# Side-chain swaps in a minibinder for a Janthinobacterium protein

The target is a cyclic nucleotide-binding domain-containing protein from Janthinobacterium.

Target sequence: MRVAIVPRDNADLLVHRVSSRGLARGDAVWYITRDRQEATARVFFVSQGMAQLKICFVDSHGEAGWQVPRPRHIQL

Starting binder sequence: HHAKIYVDFKKVLLNAIKNAKTQDDIDQLYAVLKLHYEVSDDKKEAEYIYKKAMKSPKLAPYYKDIKKIRNQ

Co-folded model of the target and the binder:
Amino acid sequence: MRVAIVPRDNADLLVHRVSSRGLARGDAVWYITRDRQEATARVFFVSQGMAQLKICFVDSHGEAGWQVPRPRHIQL
Amino acid sequence: HHAKIYVDFKKVLLNAIKNAKTQDDIDQLYAVLKLHYEVSDDKKEAEYIYKKAMKSPKLAPYYKDIKKIRNQ
């Protein structure tokens, strides 16, 4: 899946990143893994013009979430 | 449902250092480089990519920031 990191006002999804796989939750709380076999999605970071999904990283779980209706074709 | 995201940072970053053309490409490259430093436990890979990044004039506006995140 092609993803762009964009400013908050342009993001489809606000993402809170966690450092433990047990803390990942839903679409918007990500654990970034180096283990391809455990991954639920493979992300390729690309420029905004090529992206299927635009995200912004946020500092808290409470801020994380979809800013648009969840696209049916996005798999996270 | 638990989003566990795989990113091949070395492949993505080396390709972006080589091929980034627009300011949006360069801003994206910096954002991904910063993320790599935050999540990576492979210090040899991080140092290799740092050296490639600091040789790229494209990233010159970010050199101070890149040095700062490397030293953390």

All structures and outcomes here come from a model's predictions, and none has been measured in an experiment.

## The strand and the N-terminal loop

Problem: What does K4→I, in the binder's strand, do to the starting design?

Solution: Predicted affinity is higher. K4 holds the target only through backbone hydrogen bonds to T40 and A41. Isoleucine keeps these and also rests against target R21, Y31, T33, E38, A39 and T40. A branched hydrocarbon probably suits the aromatic ring and the nonpolar stretches of those side chains. This candidate becomes the parent sequence, on which further swaps are made.

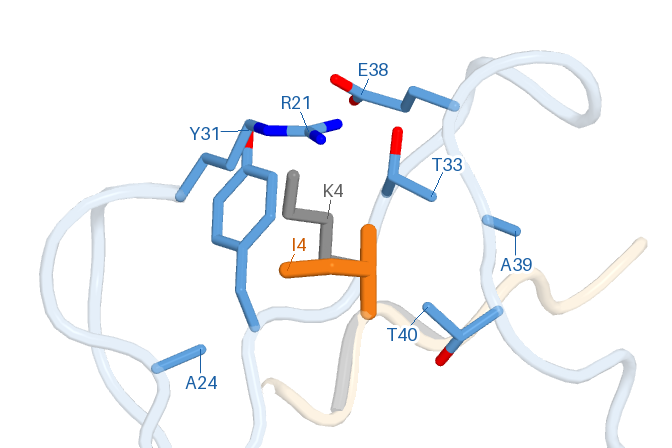
K4→I, with the old side chain gray, the new one orange, and target residues including R21, Y31, E38 and T40 blue. Only one of the repeated predictions is pictured each time, with dashes for its possible hydrogen bonds; the text follows the consensus of the predictions, so the two can differ.

Problem: How does I4→K/Q28→H, in the strand and second helix, compare with the parent sequence?

Solution: It is predicted to bind worse. H28 adds contact with target F45 and a hydrogen bond to the V46 backbone, but lysine gives up the packing at position 4, and binder D25 loses its hydrogen bond to target S47. The reversal at position 4 could explain the decline, leaving histidine's own effect unknown.

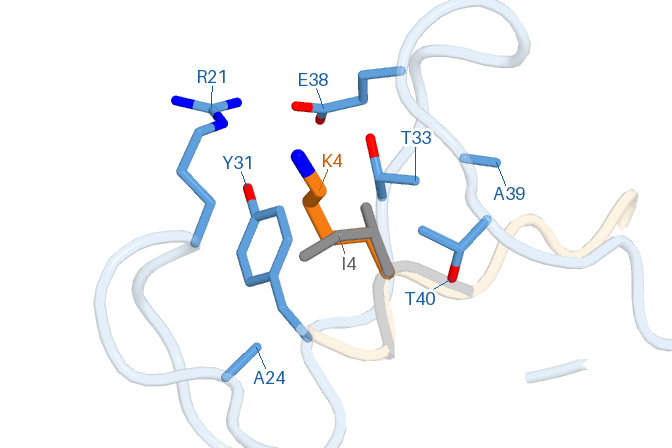
I4→K beside target R21, Y31, E38 and T40.

Problem: What follows from H1→Q, at the binder's N-terminus?

Solution: Predicted affinity is essentially unchanged, and the parent sequence stays. Glutamine preserves the backbone hydrogen bond with target G26, while the packing against G26 and the hydrogen bond to D27 disappear. Those two contacts seem to contribute little.

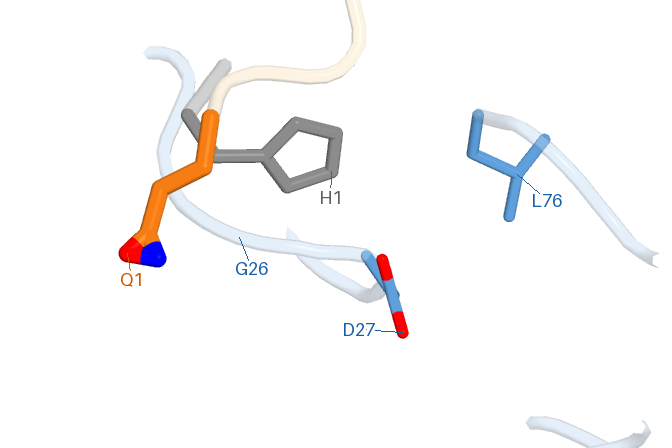
H1→Q near target G26, D27 and L76.

## The strand and its neighboring helices

Problem: How does the complex respond to V12→K in the first helix?

Solution: The swap is predicted to destabilize it greatly. V12 lies against target F45, whereas lysine meets F44 instead. Binder D25 also loses its bond to target S47. A charged side chain is probably a poor replacement for compact valine on this aromatic patch.

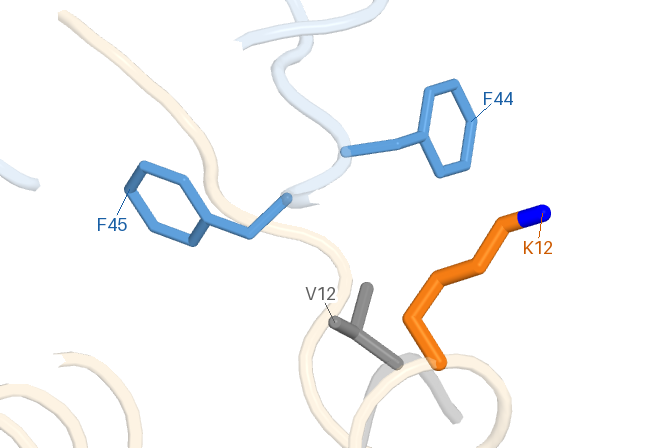
V12→K beside target F44 and F45.

Problem: What happens with I4→P in the strand?

Solution: Predicted affinity is far lower. Proline still touches target R21, Y31, T33 and E38, but the backbone hydrogen bond with A41 is gone, as are some contacts of binder H1 and H2. Proline has no amide hydrogen to donate, so it likely interrupts strand pairing despite being nonpolar.

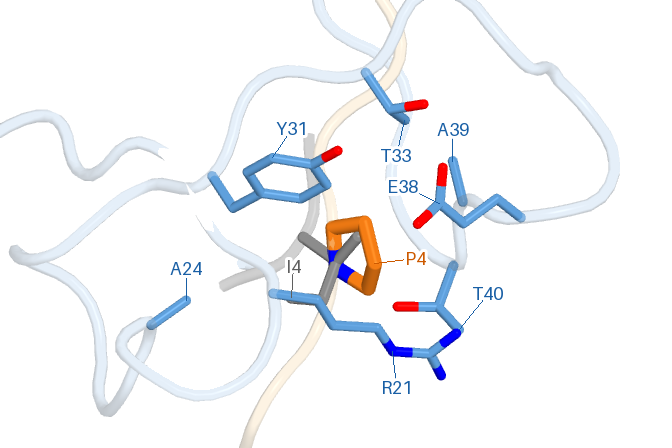
I4→P among target R21, Y31, T33 and T40.

Problem: How does a candidate with H1→T/Y6→Q, in the loop and strand, fare?

Solution: The pair is expected to reduce affinity. T1 loses the hydrogen bond to target D27. Y6 lies against target T33, R34, R36 and R42; glutamine loses T33 but hydrogen-bonds to R42 and the R34 backbone. These bonds may not make up for the ring, though the two swaps cannot be separated here.

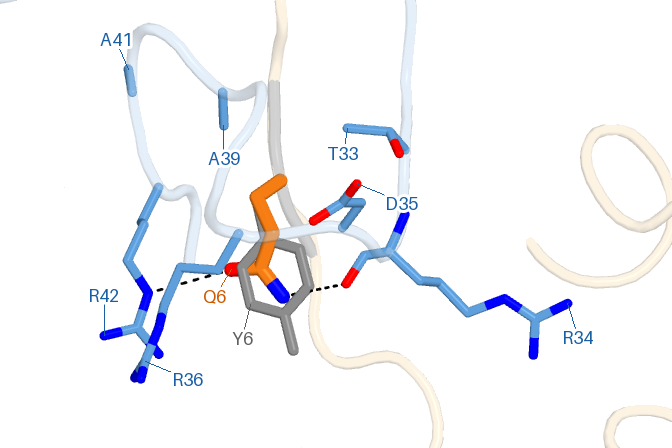
Y6→Q with target T33, R34, R36 and R42.

Problem: What is the effect of I5→L/V32→F, in the strand and second helix?

Solution: By the model, this candidate is far less likely to bind. L5 adds target A41 and L76 to its W30 and V43 contacts, and F32 reaches beyond target F45 to I5 and V46. Yet binder I4 loses contact with target Y31 and T40 side chains and its backbone bond with A41. One or both swaps may displace the strand.

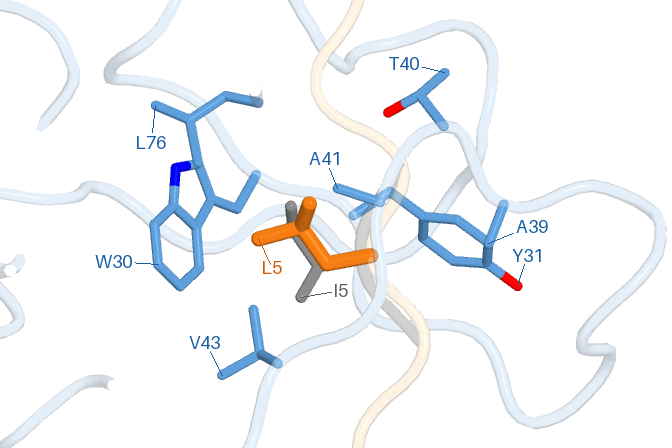
I5→L beside target W30, A41, V43 and L76.

Problem: Where does I4→L/Q28→W, again in the strand and second helix, leave the design?

Solution: The pair is expected to enhance affinity. Leucine keeps the backbone bonds and packing with target R21, Y31, E38 and T40, while releasing T33 and A39. Tryptophan trades glutamine's contacts with target A4 and I5 for F45, retaining V46 and S47. Its broad ring plausibly suits this largely nonpolar patch, but neither swap is tested alone. Both enter the parent sequence.

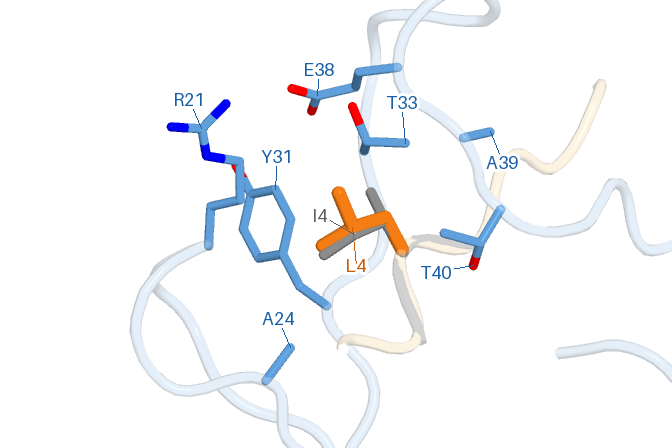
I4→L among target R21, Y31, E38 and T40.

## The helical faces and the N-terminal loop

Problem: What does K11→F/V12→Y do in the first helix?

Solution: The candidate is predicted to bind far worse. K11 now leans on target F44, but F11 finds no lasting partner. Position 12 shifts from target F44 and F45 to F45 and V46, and binder W28 loses F45. The larger tyrosine may compete with tryptophan for that surface.

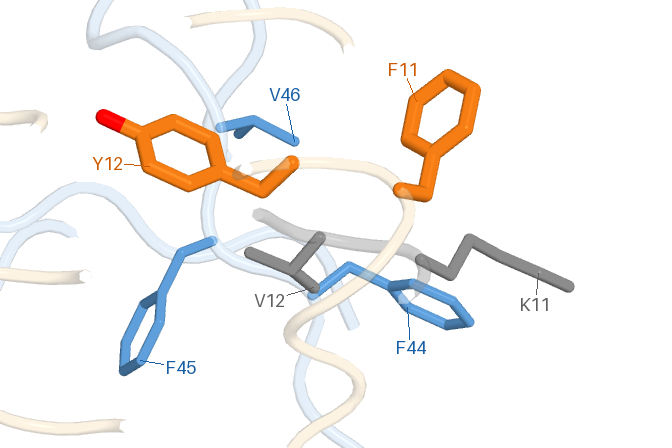
K11→F/V12→Y near target F44, F45 and V46.

Problem: How does A3→L, just before the strand, affect the complex?

Solution: It is predicted to destabilize the complex severely. Leucine keeps alanine's contacts with target W30 and L76 and adds D27, but loses the backbone bond with G26. Binder H1 and H2 shed contacts too, suggesting that the loop needs a small residue here to sit flush.

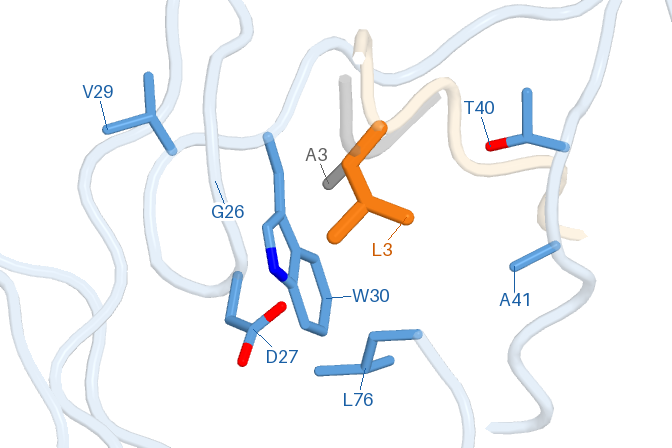
A3→L beside target G26, D27, W30 and L76.

Problem: What comes of N15→L in the first helix?

Solution: The candidate is predicted to bind about as well as the parent sequence, which keeps N15. Asparagine only grazes target F44, while leucine settles against it. The added contact may be too peripheral to matter.

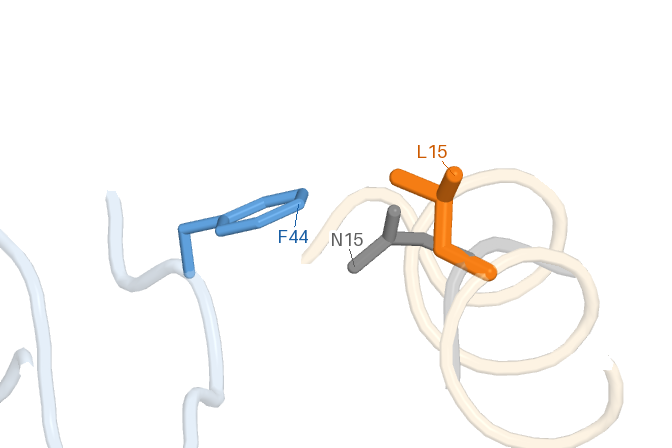
N15→L next to target F44.

Problem: How does K11→Y/W28→A, spanning the first two helices, turn out?

Solution: Predicted affinity is much lower. Tyrosine does not maintain lysine's contact with target F44. Alanine touches target I5 but leaves F45, V46 and S47, which tryptophan covers. Both swaps remove packing from the same stretch of target, so either may be responsible.

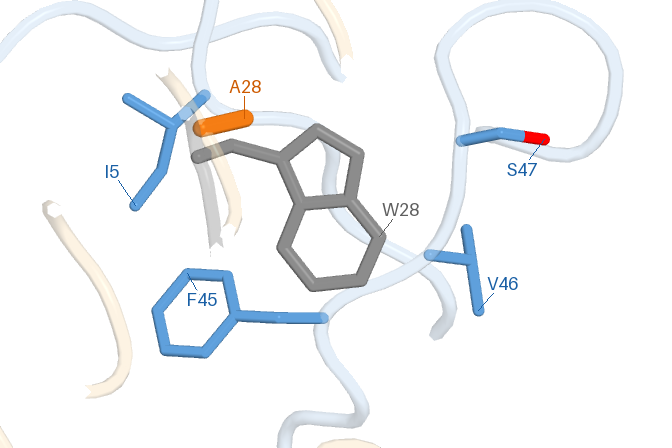
W28→A with target I5, F45, V46 and S47.

Problem: What about N15→K/E38→Y, in the same two helices?

Solution: This pair is expected to reduce affinity sharply. Binder E38 lies against target R17 and forms a salt bridge with it, whereas neutral tyrosine hardly reaches it. K15 loses even asparagine's faint contact with target F44. The missing charge pair is a plausible cause, though it is not isolated.

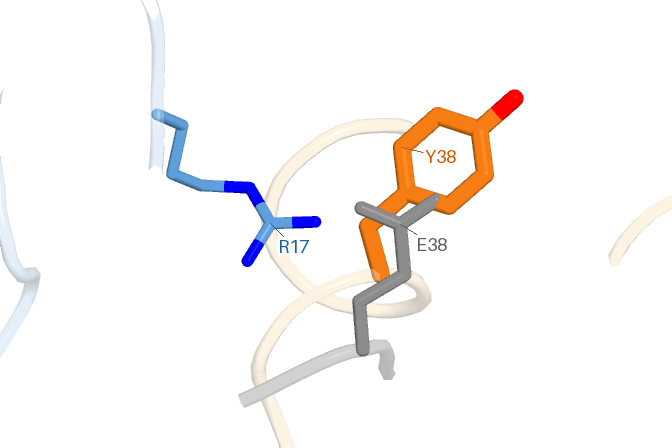
E38→Y opposite target R17.

## The strand and the second helix

Problem: What does the strand swap Y6→Q do on its own?

Solution: The model makes this candidate much less likely to bind. Backbone bonds with target A41 and V43 persist and a hydrogen bond to R42 forms, but packing against R34 and R42 vanishes, leaving R36. Binder I5 and F9 also leave target I32. The arginines probably favor a flat aromatic surface that glutamine cannot supply.

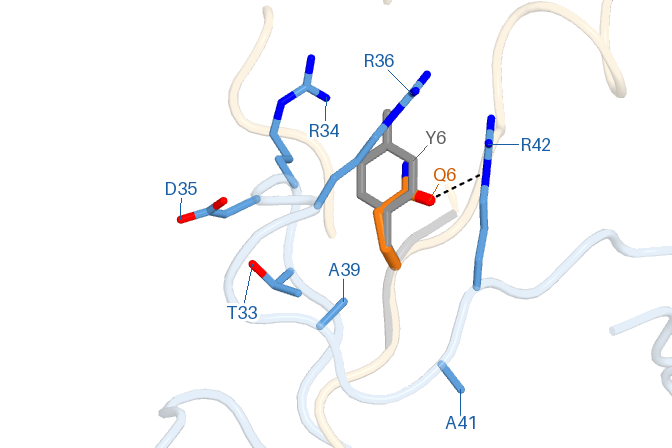
Y6→Q among target R34, R36 and R42.

Problem: How does L4→M/V32→I, in the strand and second helix, compare?

Solution: It is predicted to bind much worse. Methionine retains leucine's contacts and adds target A39, and binder position 32 still meets target F45, so the local contacts do not explain the drop. Elsewhere, binder I5 and F9 lose target I32 and binder V39 loses its bond to target R34, hinting at a shifted fit.

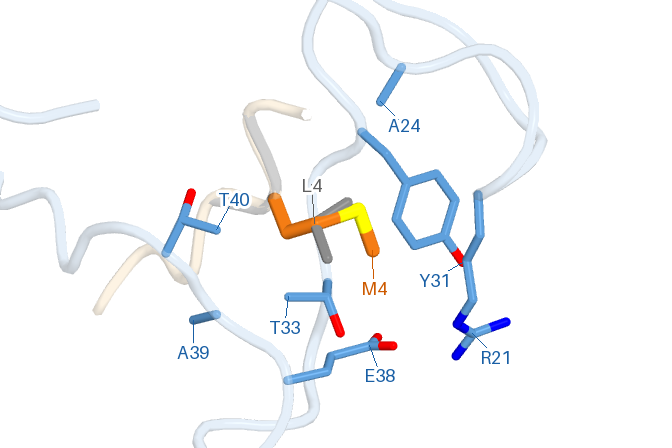
L4→M beside target R21, Y31, E38 and A39.

Problem: What results from Y6→W/W28→I, in those same segments?

Solution: Predicted affinity falls steeply. W6 keeps tyrosine's contacts with target R34, R36 and R42, while I28 retains target V46 but loses F45 and S47. Binder D41 also loses its salt bridge to target R34. Reduced coverage at position 28, extra bulk at position 6, or both may account for this.

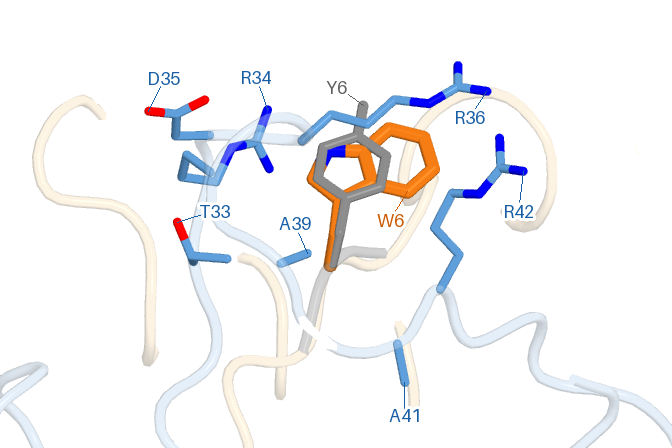
Y6→W among target R34, R36 and R42.

## The whole interface

The best design carries K4→L/Q28→W relative to the starting binder and is predicted to bind far better than it.

Final sequence: HHALIYVDFKKVLLNAIKNAKTQDDIDWLYAVLKLHYEVSDDKKEAEYIYKKAMKSPKLAPYYKDIKKIRNQ

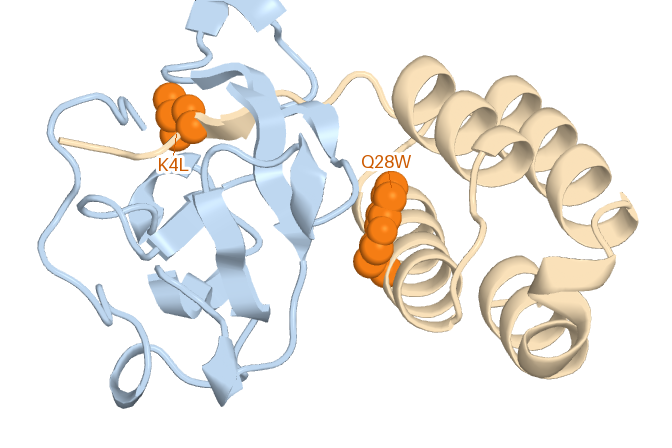
The final complex, with the target pale blue, the binder pale orange, and the changed side chains L4 and W28 as orange spheres.

The predictions favor a binder whose residues 3 to 6 pair their backbone with target G26, Y31, T33, T40, A41 and V43. Along this stretch they prefer a small alanine at 3, a branched nonpolar leucine or isoleucine at 4, and tyrosine at 6 against the target's arginines. Binder I5 stays against target W30, I32 and V43.

On the helices, the favored design covers target F44 to S47 with K11, compact valines at 12 and 32, and a broad tryptophan at 28. Acidic binder residues E38 and D41 pair with target R17 and R34. The evidence for binder positions 5, 11, 28, 32 and 38 comes only from paired swaps, and D41 is never varied. H1→Q and N15→L are tolerated without predicted gain.

The predictions argue against proline or lysine at 4, a bulky residue at 3, removing the ring at 6, and lysine at 12. Extra hydrophobic contact is no guarantee of higher predicted affinity, especially when it costs the binder its backbone hydrogen bonds to the target.